# Substitutions in a nanobody directed against a Streptomycetaceae CARDB domain-containing protein

Target, a CARDB domain-containing protein from Streptomycetaceae (possibly a single domain of it): MGPSHHFHIDQRGHSITVTVRNEGSRTSEIEVLVDGKEISLQHVRGRGTTVVGGELPGEPPRPFRVLVHQPRLGSSVPRCTLEMDDTQQPIPERAGV

Starting nanobody (VHH): QVQLQESGGGLVQAGGSLRLSCAASGFTFSDYSLGWYRQAPGKEREFVAWINDGGSTNYADSVKGRFTISRDNAKNTVYLQMNSLKPEDTAVYYCARENVGEYGVDLYWGQGTQVTVSS

Predicted complex (target, then binder):
């Protein structure tokens, strides 16, 4: 298991957590949790951006998307963007504890 | 001058099929992830399908098993094959390309193509 990066943001009273784990030279695992519950776990090949859809609980449920960018060259640090309510904002990486 | 031009939309009966195309220019196509979103009247844009530069695909749950995304790097084109269409698939379908900025990733959007599925 290669290095892991963890991203976290609170939206509308719910937590969204994204974990990116490098699994090999160009293979990675992307996990998305809502309130601690896994809503997606994907193994991807290649770099660049992966789009993961989800919903926050509510009436009606609120759709969101996470855009996970894994750089092709240079830094191996991914970046995450939350798309929700026709807006976009970065999801900050959490420091390890 | 990034350009994304969607085509292939139209009117189709429920249960039918359509194939959307997104012709891309102004960038090195094989280096980018692309996908499809859709927007029905009065709703937010909804994720449909995505394909990264390595060929890995991802789909919204509502379209899994019915829609297939593909790319042809020689033709700079992304396709969306839509089978078993339902009235709830009615929307404007947008091609999208990743747009990587200093602080994150957003999307570059095409102009959209209308898909209307009649019951």
């Amino acid at each position: 298991m290669g290095p892991s990066h963890h991203f976290h943001i609170d939206q509308r009273g719910h937590s969204i957590t994204v974990t990116v784990r490098n699994e090999g030279s160009r293979t990675s695992e992307i996990e998305v949790l809502v309130d601690g519950k896994e809503i997606s776990l994907q193994h991807v090949r290649g770099r660049g951006t992966t789009v993961v859809g989800g919903e926050l609980p509510g009436e009606p449920p609120r759709p969101f998307r996470v855009l996970v960018h894994q750089p092709r060259l240079g830094s191996s640090v991914p970046r995450c963007t939350l798309e929700m309510d026709d807006t976009q904002q970065p999801i900050p990486e959490r420091a390890g504890v | 001058q990034v350009q994304l031009q969607e085509s292939g939309g139209g009117l189709v009966q429920a249960g039918g099929s359509l194939r959307l195309s997104c012709a891309a220019s102004g960038f090195t196509f094989s280096d980018y992830s692309l996908g499809w979103y859709r927007q029905a009247p009065g709703k937010e844009r909804e994720f449909v399908a995505w394909i990264n530069d390595g060929g890995s695909t991802n789909y919204a749950d509502s379209v899994k098993g019915r829609f297939t995304i593909s790319r042809d790097n020689a033709k700079n084109t992304v396709y969306l094959q839509m089978n078993s269409l339902k009235p709830e698939d009615t929307a404007v379908y947008y091609c999208a390309r990743e747009n990587v900025g200093e602080y994150g990733v957003d999307l570059y959007w095409g102009q959209g193509t209308q898909v209307t599925v009649s019951s």

The site is formed mainly by target strands and their adjoining loops. On one side, the nanobody's CDR2 lies along the target segment from Q42 to V51. On the other, CDR3 covers target L67 and H69 and reaches R79 and T81. Target T49 and R72 are contacted by all three CDRs, while the binder's framework rests against target V51 and R65.

All structures and binding outcomes described here come from computational prediction, and none is an experimental measurement. Residues are numbered sequentially along each chain, without an antibody numbering scheme. Each trial is made on, and compared with, the working design, meaning the best variant up to that point.

## Trial 1: G101D

G101D, in CDR3, is predicted to weaken binding. In the starting design, the glycine backbone forms a hydrogen bond with target R79. An aspartate might seem a natural partner for that arginine, but the variant cannot be placed reliably on the target, so no new contacts are available to explain the loss. Added negative charge or reduced loop flexibility could be responsible. The starting sequence remains the working design.

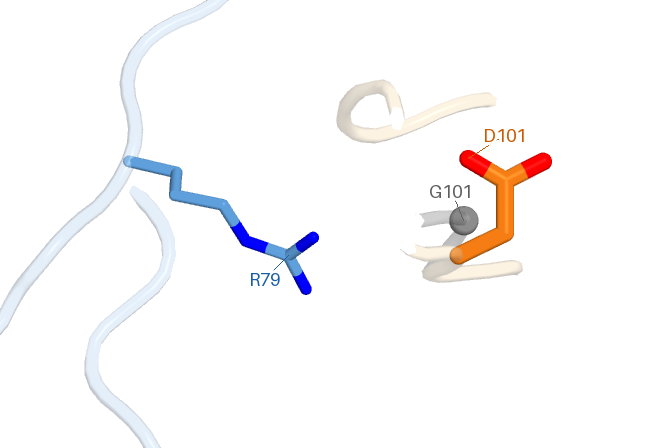
G101D near target R79, with the old side chain in gray, the new one in orange and the target in blue. These views use one predicted model apiece and draw its polar contacts as dashes; only those that persist from model to model count as bonds in the text.

## Trial 2: W50Y and E98R

Combining W50Y in CDR2 with E98R in CDR3 gives a large predicted loss. Binder W50 lies against target T49, T50 and V51 and hydrogen-bonds to the T49 backbone. Binder E98 bonds to both the backbone and side chain of that threonine and forms a salt bridge with target R72.

The variant has no dependable binding arrangement. Arginine would bring positive charge toward target R72, and tyrosine offers a smaller ring, but this trial cannot separate the effects. Neither substitution is kept.

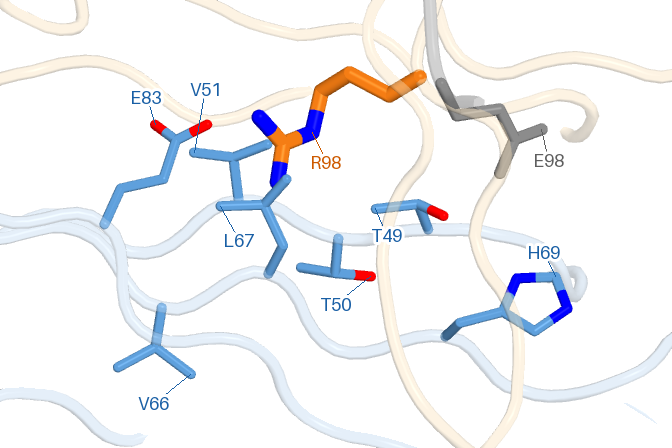
E98R superimposed on the working design's pose, with target residues including T49, L67, H69 and E83.

## Trial 3: W50Y and L107N

W50Y paired with the CDR3 substitution L107N is predicted to be damaging. Binder L107 makes a hydrophobic contact with target L67, for which a polar asparagine is probably less suited. The tryptophan's contact with target T49 to V51 is altered at the same time, and the variant's position is uncertain, so the loss cannot be assigned to either change. The working design is unchanged.

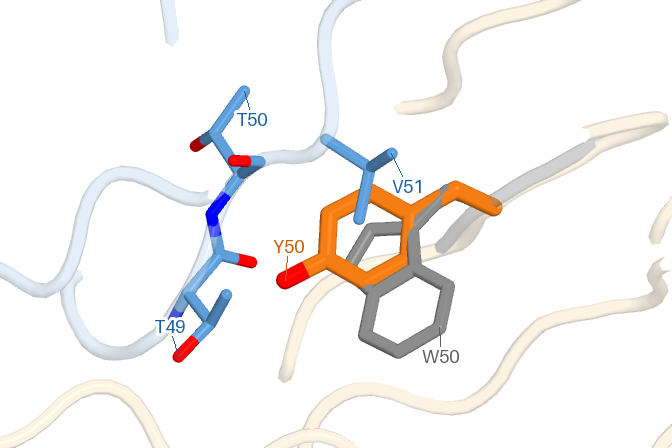
W50Y overlaid on the working design's pose beside target T49, T50 and V51.

## Trial 4: G101D and D106N

Together, G101D and D106N in CDR3 are predicted to strengthen binding. Binder D101 keeps the backbone hydrogen bond that glycine makes with target R79, without adding a salt bridge. Position 106 is peripheral: the aspartate grazes target L67 and Q88, and the asparagine grazes only Q88.

These contacts do not account for the gain. Because G101D alone is unfavorable, D106N evidently helps when D101 is present, although it is not tested by itself. One possibility is that the pair relocates a negative charge without making CDR3 more acidic. Both substitutions are carried forward.

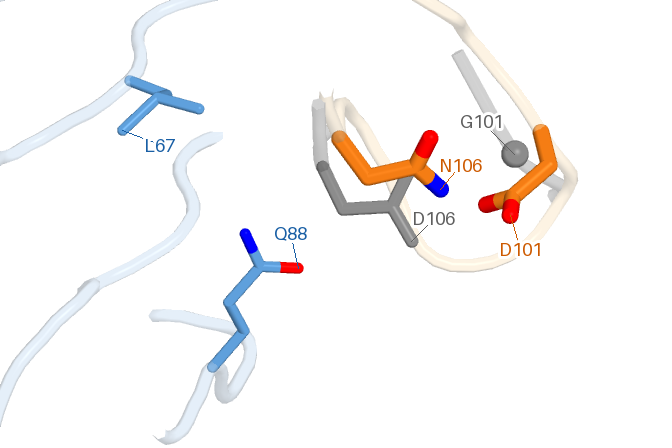
D106N and G101D, shown with target L67 and Q88.

## Trial 5: S33T

A large predicted loss follows from S33T in CDR1. The serine sits against target T49 and hydrogen-bonds to its backbone, whereas the threonine variant yields no trustworthy complex. Threonine retains the hydroxyl but adds a methyl group close to the main chain, which suggests that there is little spare room here. Serine stays in the working design.

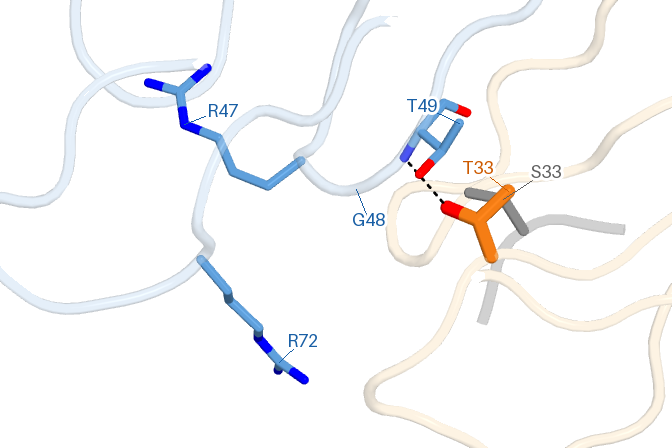
S33T with target R47, G48, T49 and R72.

## Trial 6: E98H and V100L

The CDR3 pair E98H and V100L is predicted to weaken binding severely. In the working design, E98 engages target T49 and R72, and V100 rests on target H69. How the variant would sit is unresolved. Histidine lacks the negative charge for a salt bridge, and leucine may be too long for the space valine occupies. Both trials that replace E98 fare badly, but each includes another change, so the glutamate's importance remains an inference. The pair is dropped.

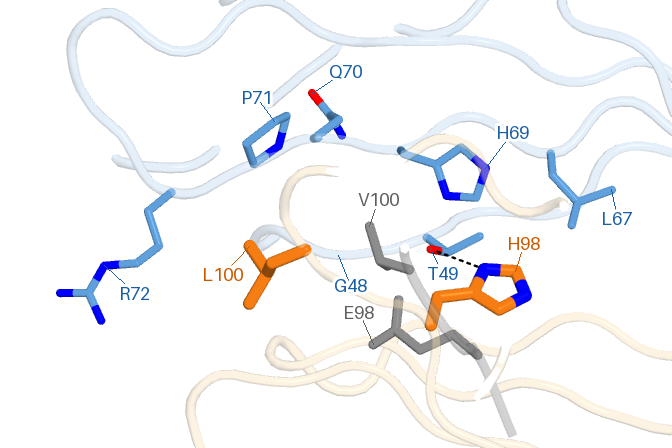
E98H and V100L among target residues including T49, L67, H69 and R72.

## Trial 7: W50Y

On its own, W50Y is predicted to be highly damaging. The tryptophan spans target T49, T50 and V51 while bonding to the T49 backbone, and with tyrosine no well-defined complex emerges. Here the loss belongs to position 50 alone. An indole combines a broad, flat face with an NH donor, and tyrosine probably cannot reproduce that coverage and bonding geometry together. W50 is retained.

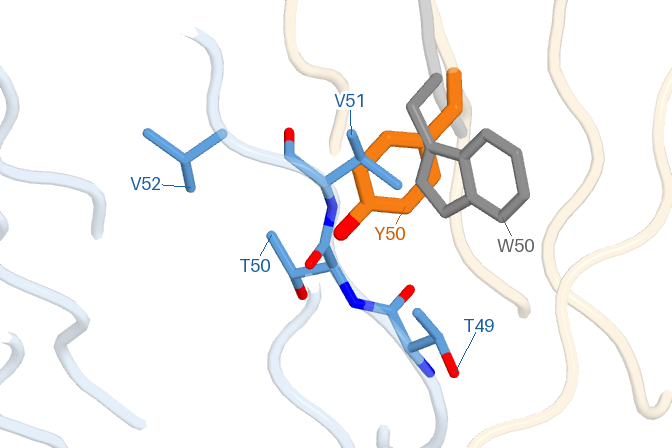
W50Y placed on the working design's pose, with target T49 through V52.

## Trial 8: E102A

E102A, in CDR3, is predicted to be tolerated, with essentially no change in binding. Binder E102 hydrogen-bonds to target R79 through its backbone, while the alanine only brushes that arginine. The carboxylate therefore appears to contribute little, despite the positive charge nearby. With no advantage from alanine, the working design keeps E102.

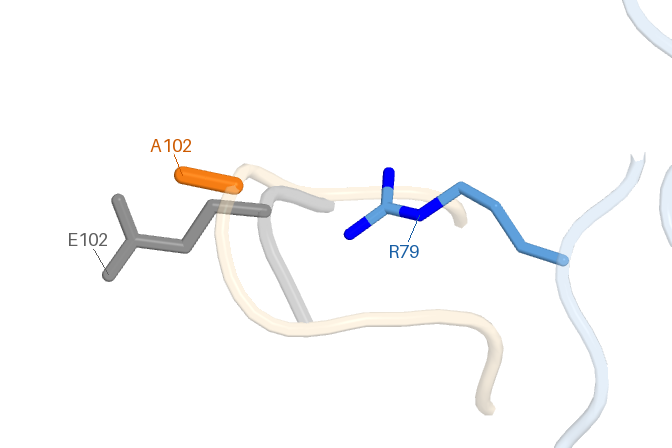
E102A beside target R79.

## Trial 9: S33A

S33A brings a predicted gain. Alanine gives up the serine's hydrogen bond to the backbone of target T49 and retains only marginal contact with that residue. Elsewhere, binder E98 now settles against target G48, and binder V105 against target R79.

Taken with the threonine result, this suggests that small size matters more than a hydroxyl at position 33, perhaps because it lets the neighboring CDR3 approach more closely. A33 joins D101 and N106 in the working design.

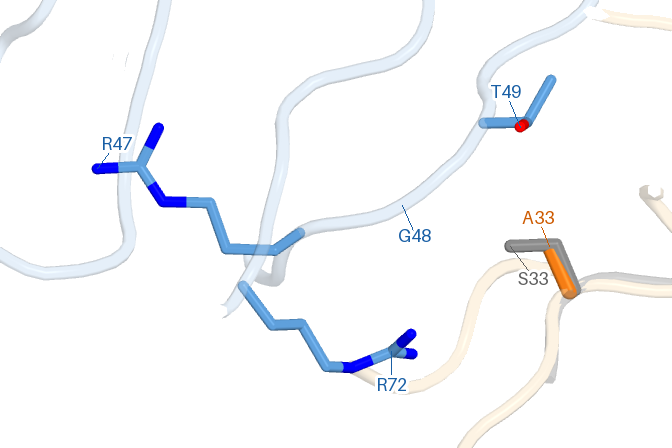
S33A alongside target R47, G48, T49 and R72.

## Trial 10: N58L and V105N

N58L in CDR2 and V105N in CDR3 are jointly predicted to weaken binding greatly. Binder N58 lies against target Q42 and hydrogen-bonds to it and to the backbone of target V51. Binder V105 nestles among target T49, L67, H69 and R79, with a backbone hydrogen bond to target T81.

The variant has no reliable placement. Either change could plausibly be at fault, since one removes a hydrogen-bonding amide and the other puts an amide where a nonpolar side chain fits. Neither is adopted.

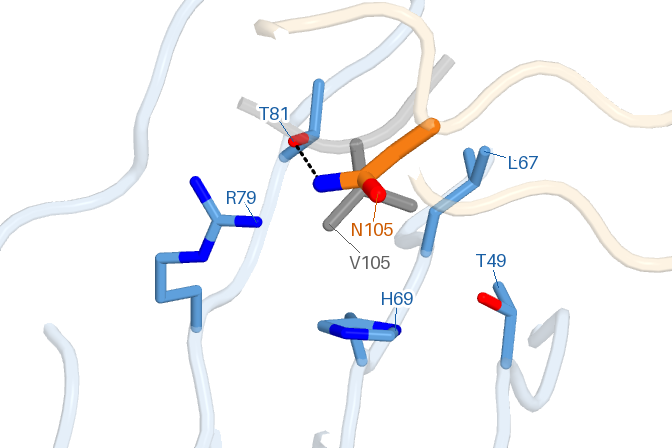
V105N with target T49, L67, H69, R79 and T81.

## Trial 11: N106L

N106L produces a large predicted loss. Its local contacts hardly differ: asparagine lightly touches target L67 and Q88, and leucine lightly touches Q88. Farther away, the contacts of binder E98 with target G48 and binder V105 with target R79 disappear. Meanwhile, binder A33 moves against target T49, and binder E102 regains its backbone bond to target R79.

Position 106 may thus act indirectly, through the conformation of CDR3. Leucine is uncharged like asparagine, so absence of charge is not sufficient here. N106 is kept.

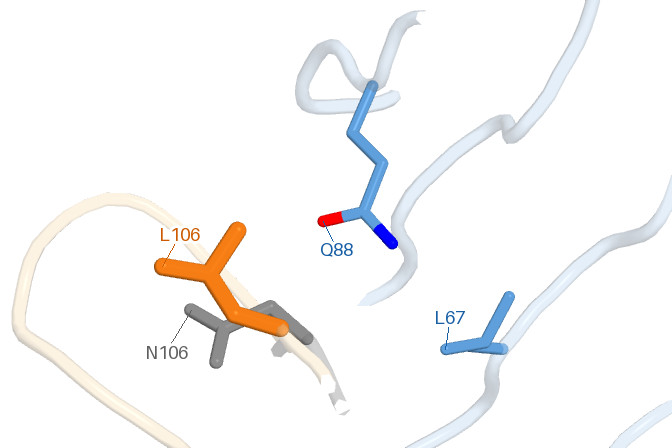
N106L near target L67 and Q88.

## Trial 12: N58L

N58L alone is predicted to be severely damaging. Leucine is close to asparagine in size, but its side chain cannot form the hydrogen bonds to target Q42 and the backbone of target V51. The variant's binding mode is uncertain, and loss of those bonds is the likely cause. This substitution could suffice to explain trial 10, leaving the separate effect of V105N unknown. The working design retains N58.

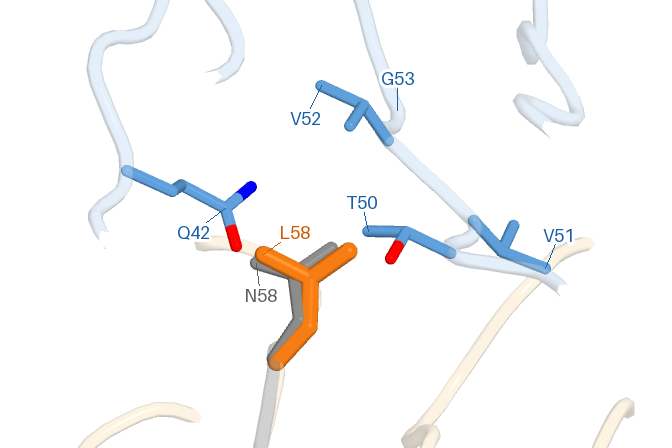
N58L superimposed on the working design's pose, with target Q42 and T50 through G53.

## Trial 13: W50Y

In the working design that now carries A33, W50Y again gives a large predicted loss. The tryptophan still covers target T49 to V51 and bonds to the T49 backbone, and the tyrosine variant again lacks a credible docked position. Trimming position 33, which adjoins the same target threonine, apparently does not ease the preference for tryptophan. The substitution is discarded.

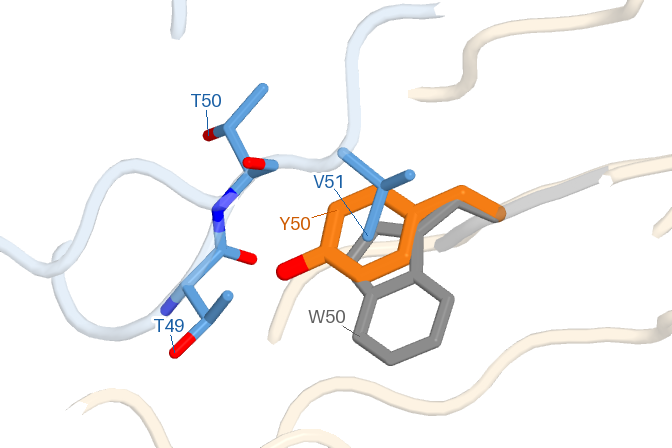
W50Y laid over the working design's pose next to target T49, T50 and V51.

## Trial 14: E102D

Predicted binding is about the same with E102D. In this background, the glutamate makes only glancing contact with target R79, as does the shorter aspartate. Together with the alanine variant, this suggests that neither length nor charge matters much among the side chains tried here. E102 remains in place.

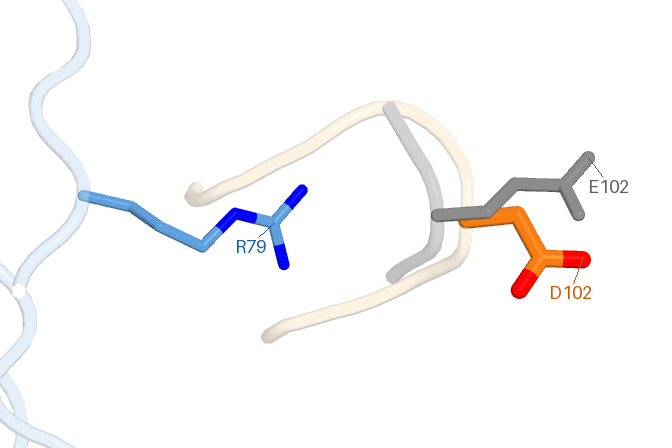
E102D next to target R79.

## Trial 15: V105P

V105P is predicted to be advantageous. Proline preserves the valine's contacts with target L67, H69 and R79 and its backbone hydrogen bond to target T81. It leaves target T49 and instead lies against target C80 and T81, while binder E102 recovers its backbone bond to target R79.

The compact nonpolar ring seems to fit this strand well, and it may also hold CDR3 in a suitable conformation. Proline has no backbone NH, but its carbonyl can still accept a hydrogen bond. P105 is carried forward.

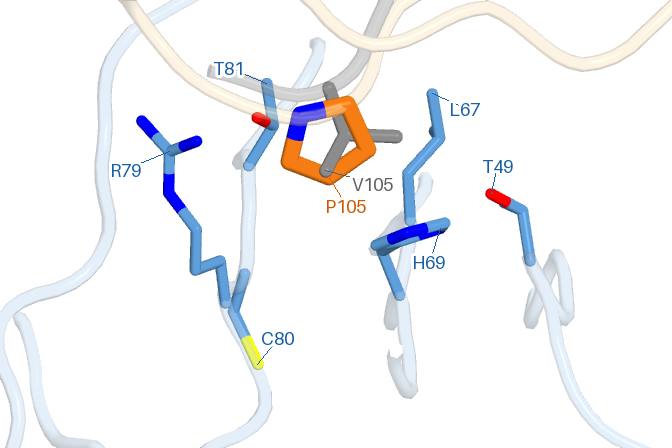
V105P with target T49, L67, H69, R79, C80 and T81.

## Trial 16: N58Y

N58Y is predicted to weaken binding sharply. The asparagine links target Q42 and the backbone of target V51, and with tyrosine the complex cannot be modelled with confidence. Tyrosine can form hydrogen bonds, but its hydroxyl sits at the far end of a bulky ring. Considered with N58L, the result suggests a need for a side chain that is both short and polar. N58 is retained.

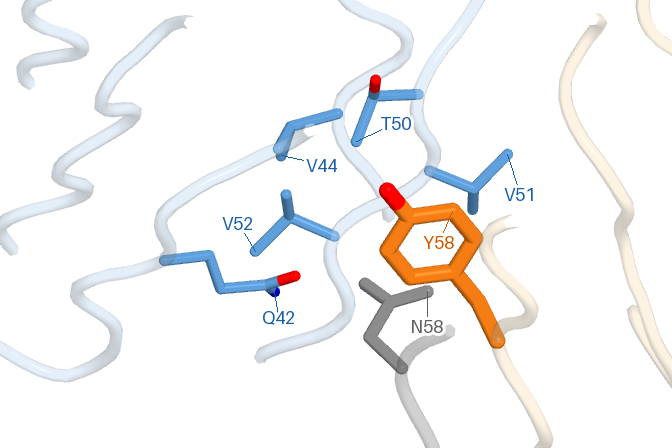
N58Y with target Q42, V44, T50, V51 and V52.

## Final design

The best design of the series is that of trial 15. It carries S33A, G101D, V105P and D106N, has a confidently modelled interface, and shows a large predicted gain over the start.

Final nanobody: QVQLQESGGGLVQAGGSLRLSCAASGFTFSDYALGWYRQAPGKEREFVAWINDGGSTNYADSVKGRFTISRDNAKNTVYLQMNSLKPEDTAVYYCARENVDEYGPNLYWGQGTQVTVSS

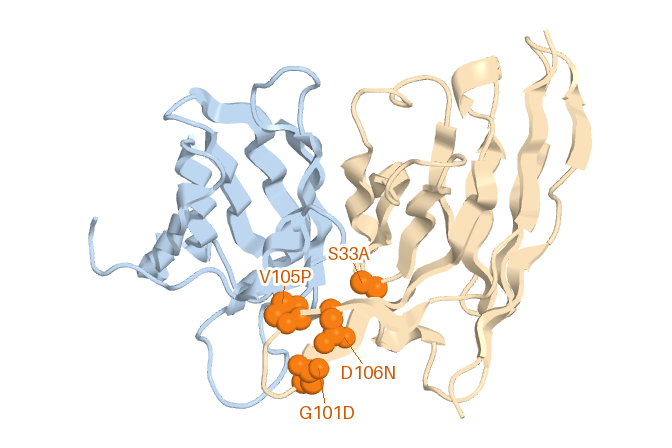
The final complex, with the target in pale blue, the binder in pale orange and the side chains that differ from the start as orange spheres.

## What the predictions favor at this site

Along target Q42 to V51, the predictions favor side chains that fit closely and hydrogen-bond to exposed backbone. The clearest preferences are tryptophan at binder position 50 and asparagine at 58, accompanied by a small alanine at 33. Binder E98 bonds to target T49 and is probably worth keeping, although it is never changed alone. Binder N52, D53 and S56 add bonds to the target backbone, and D53 forms salt bridges with target R26 and R72, but these positions are untested.

On the surface formed by target L67, H69 and R79 to T81, the modelled interface relies on nonpolar side chains and CDR3 backbone hydrogen bonds. Proline is preferred to valine at binder position 105, flanked by V100 and L107. Aspartate at 101 is favored in combination with asparagine at 106, while position 102 accepts glutamate, aspartate or alanine.

The predictions argue against tyrosine at binder position 50, leucine or tyrosine at 58, threonine at 33, leucine at 106, and aspartate at 101 while D106 remains. Although the site is rich in arginine, they appear to reward close fit and hydrogen-bond geometry more than additional negative charge.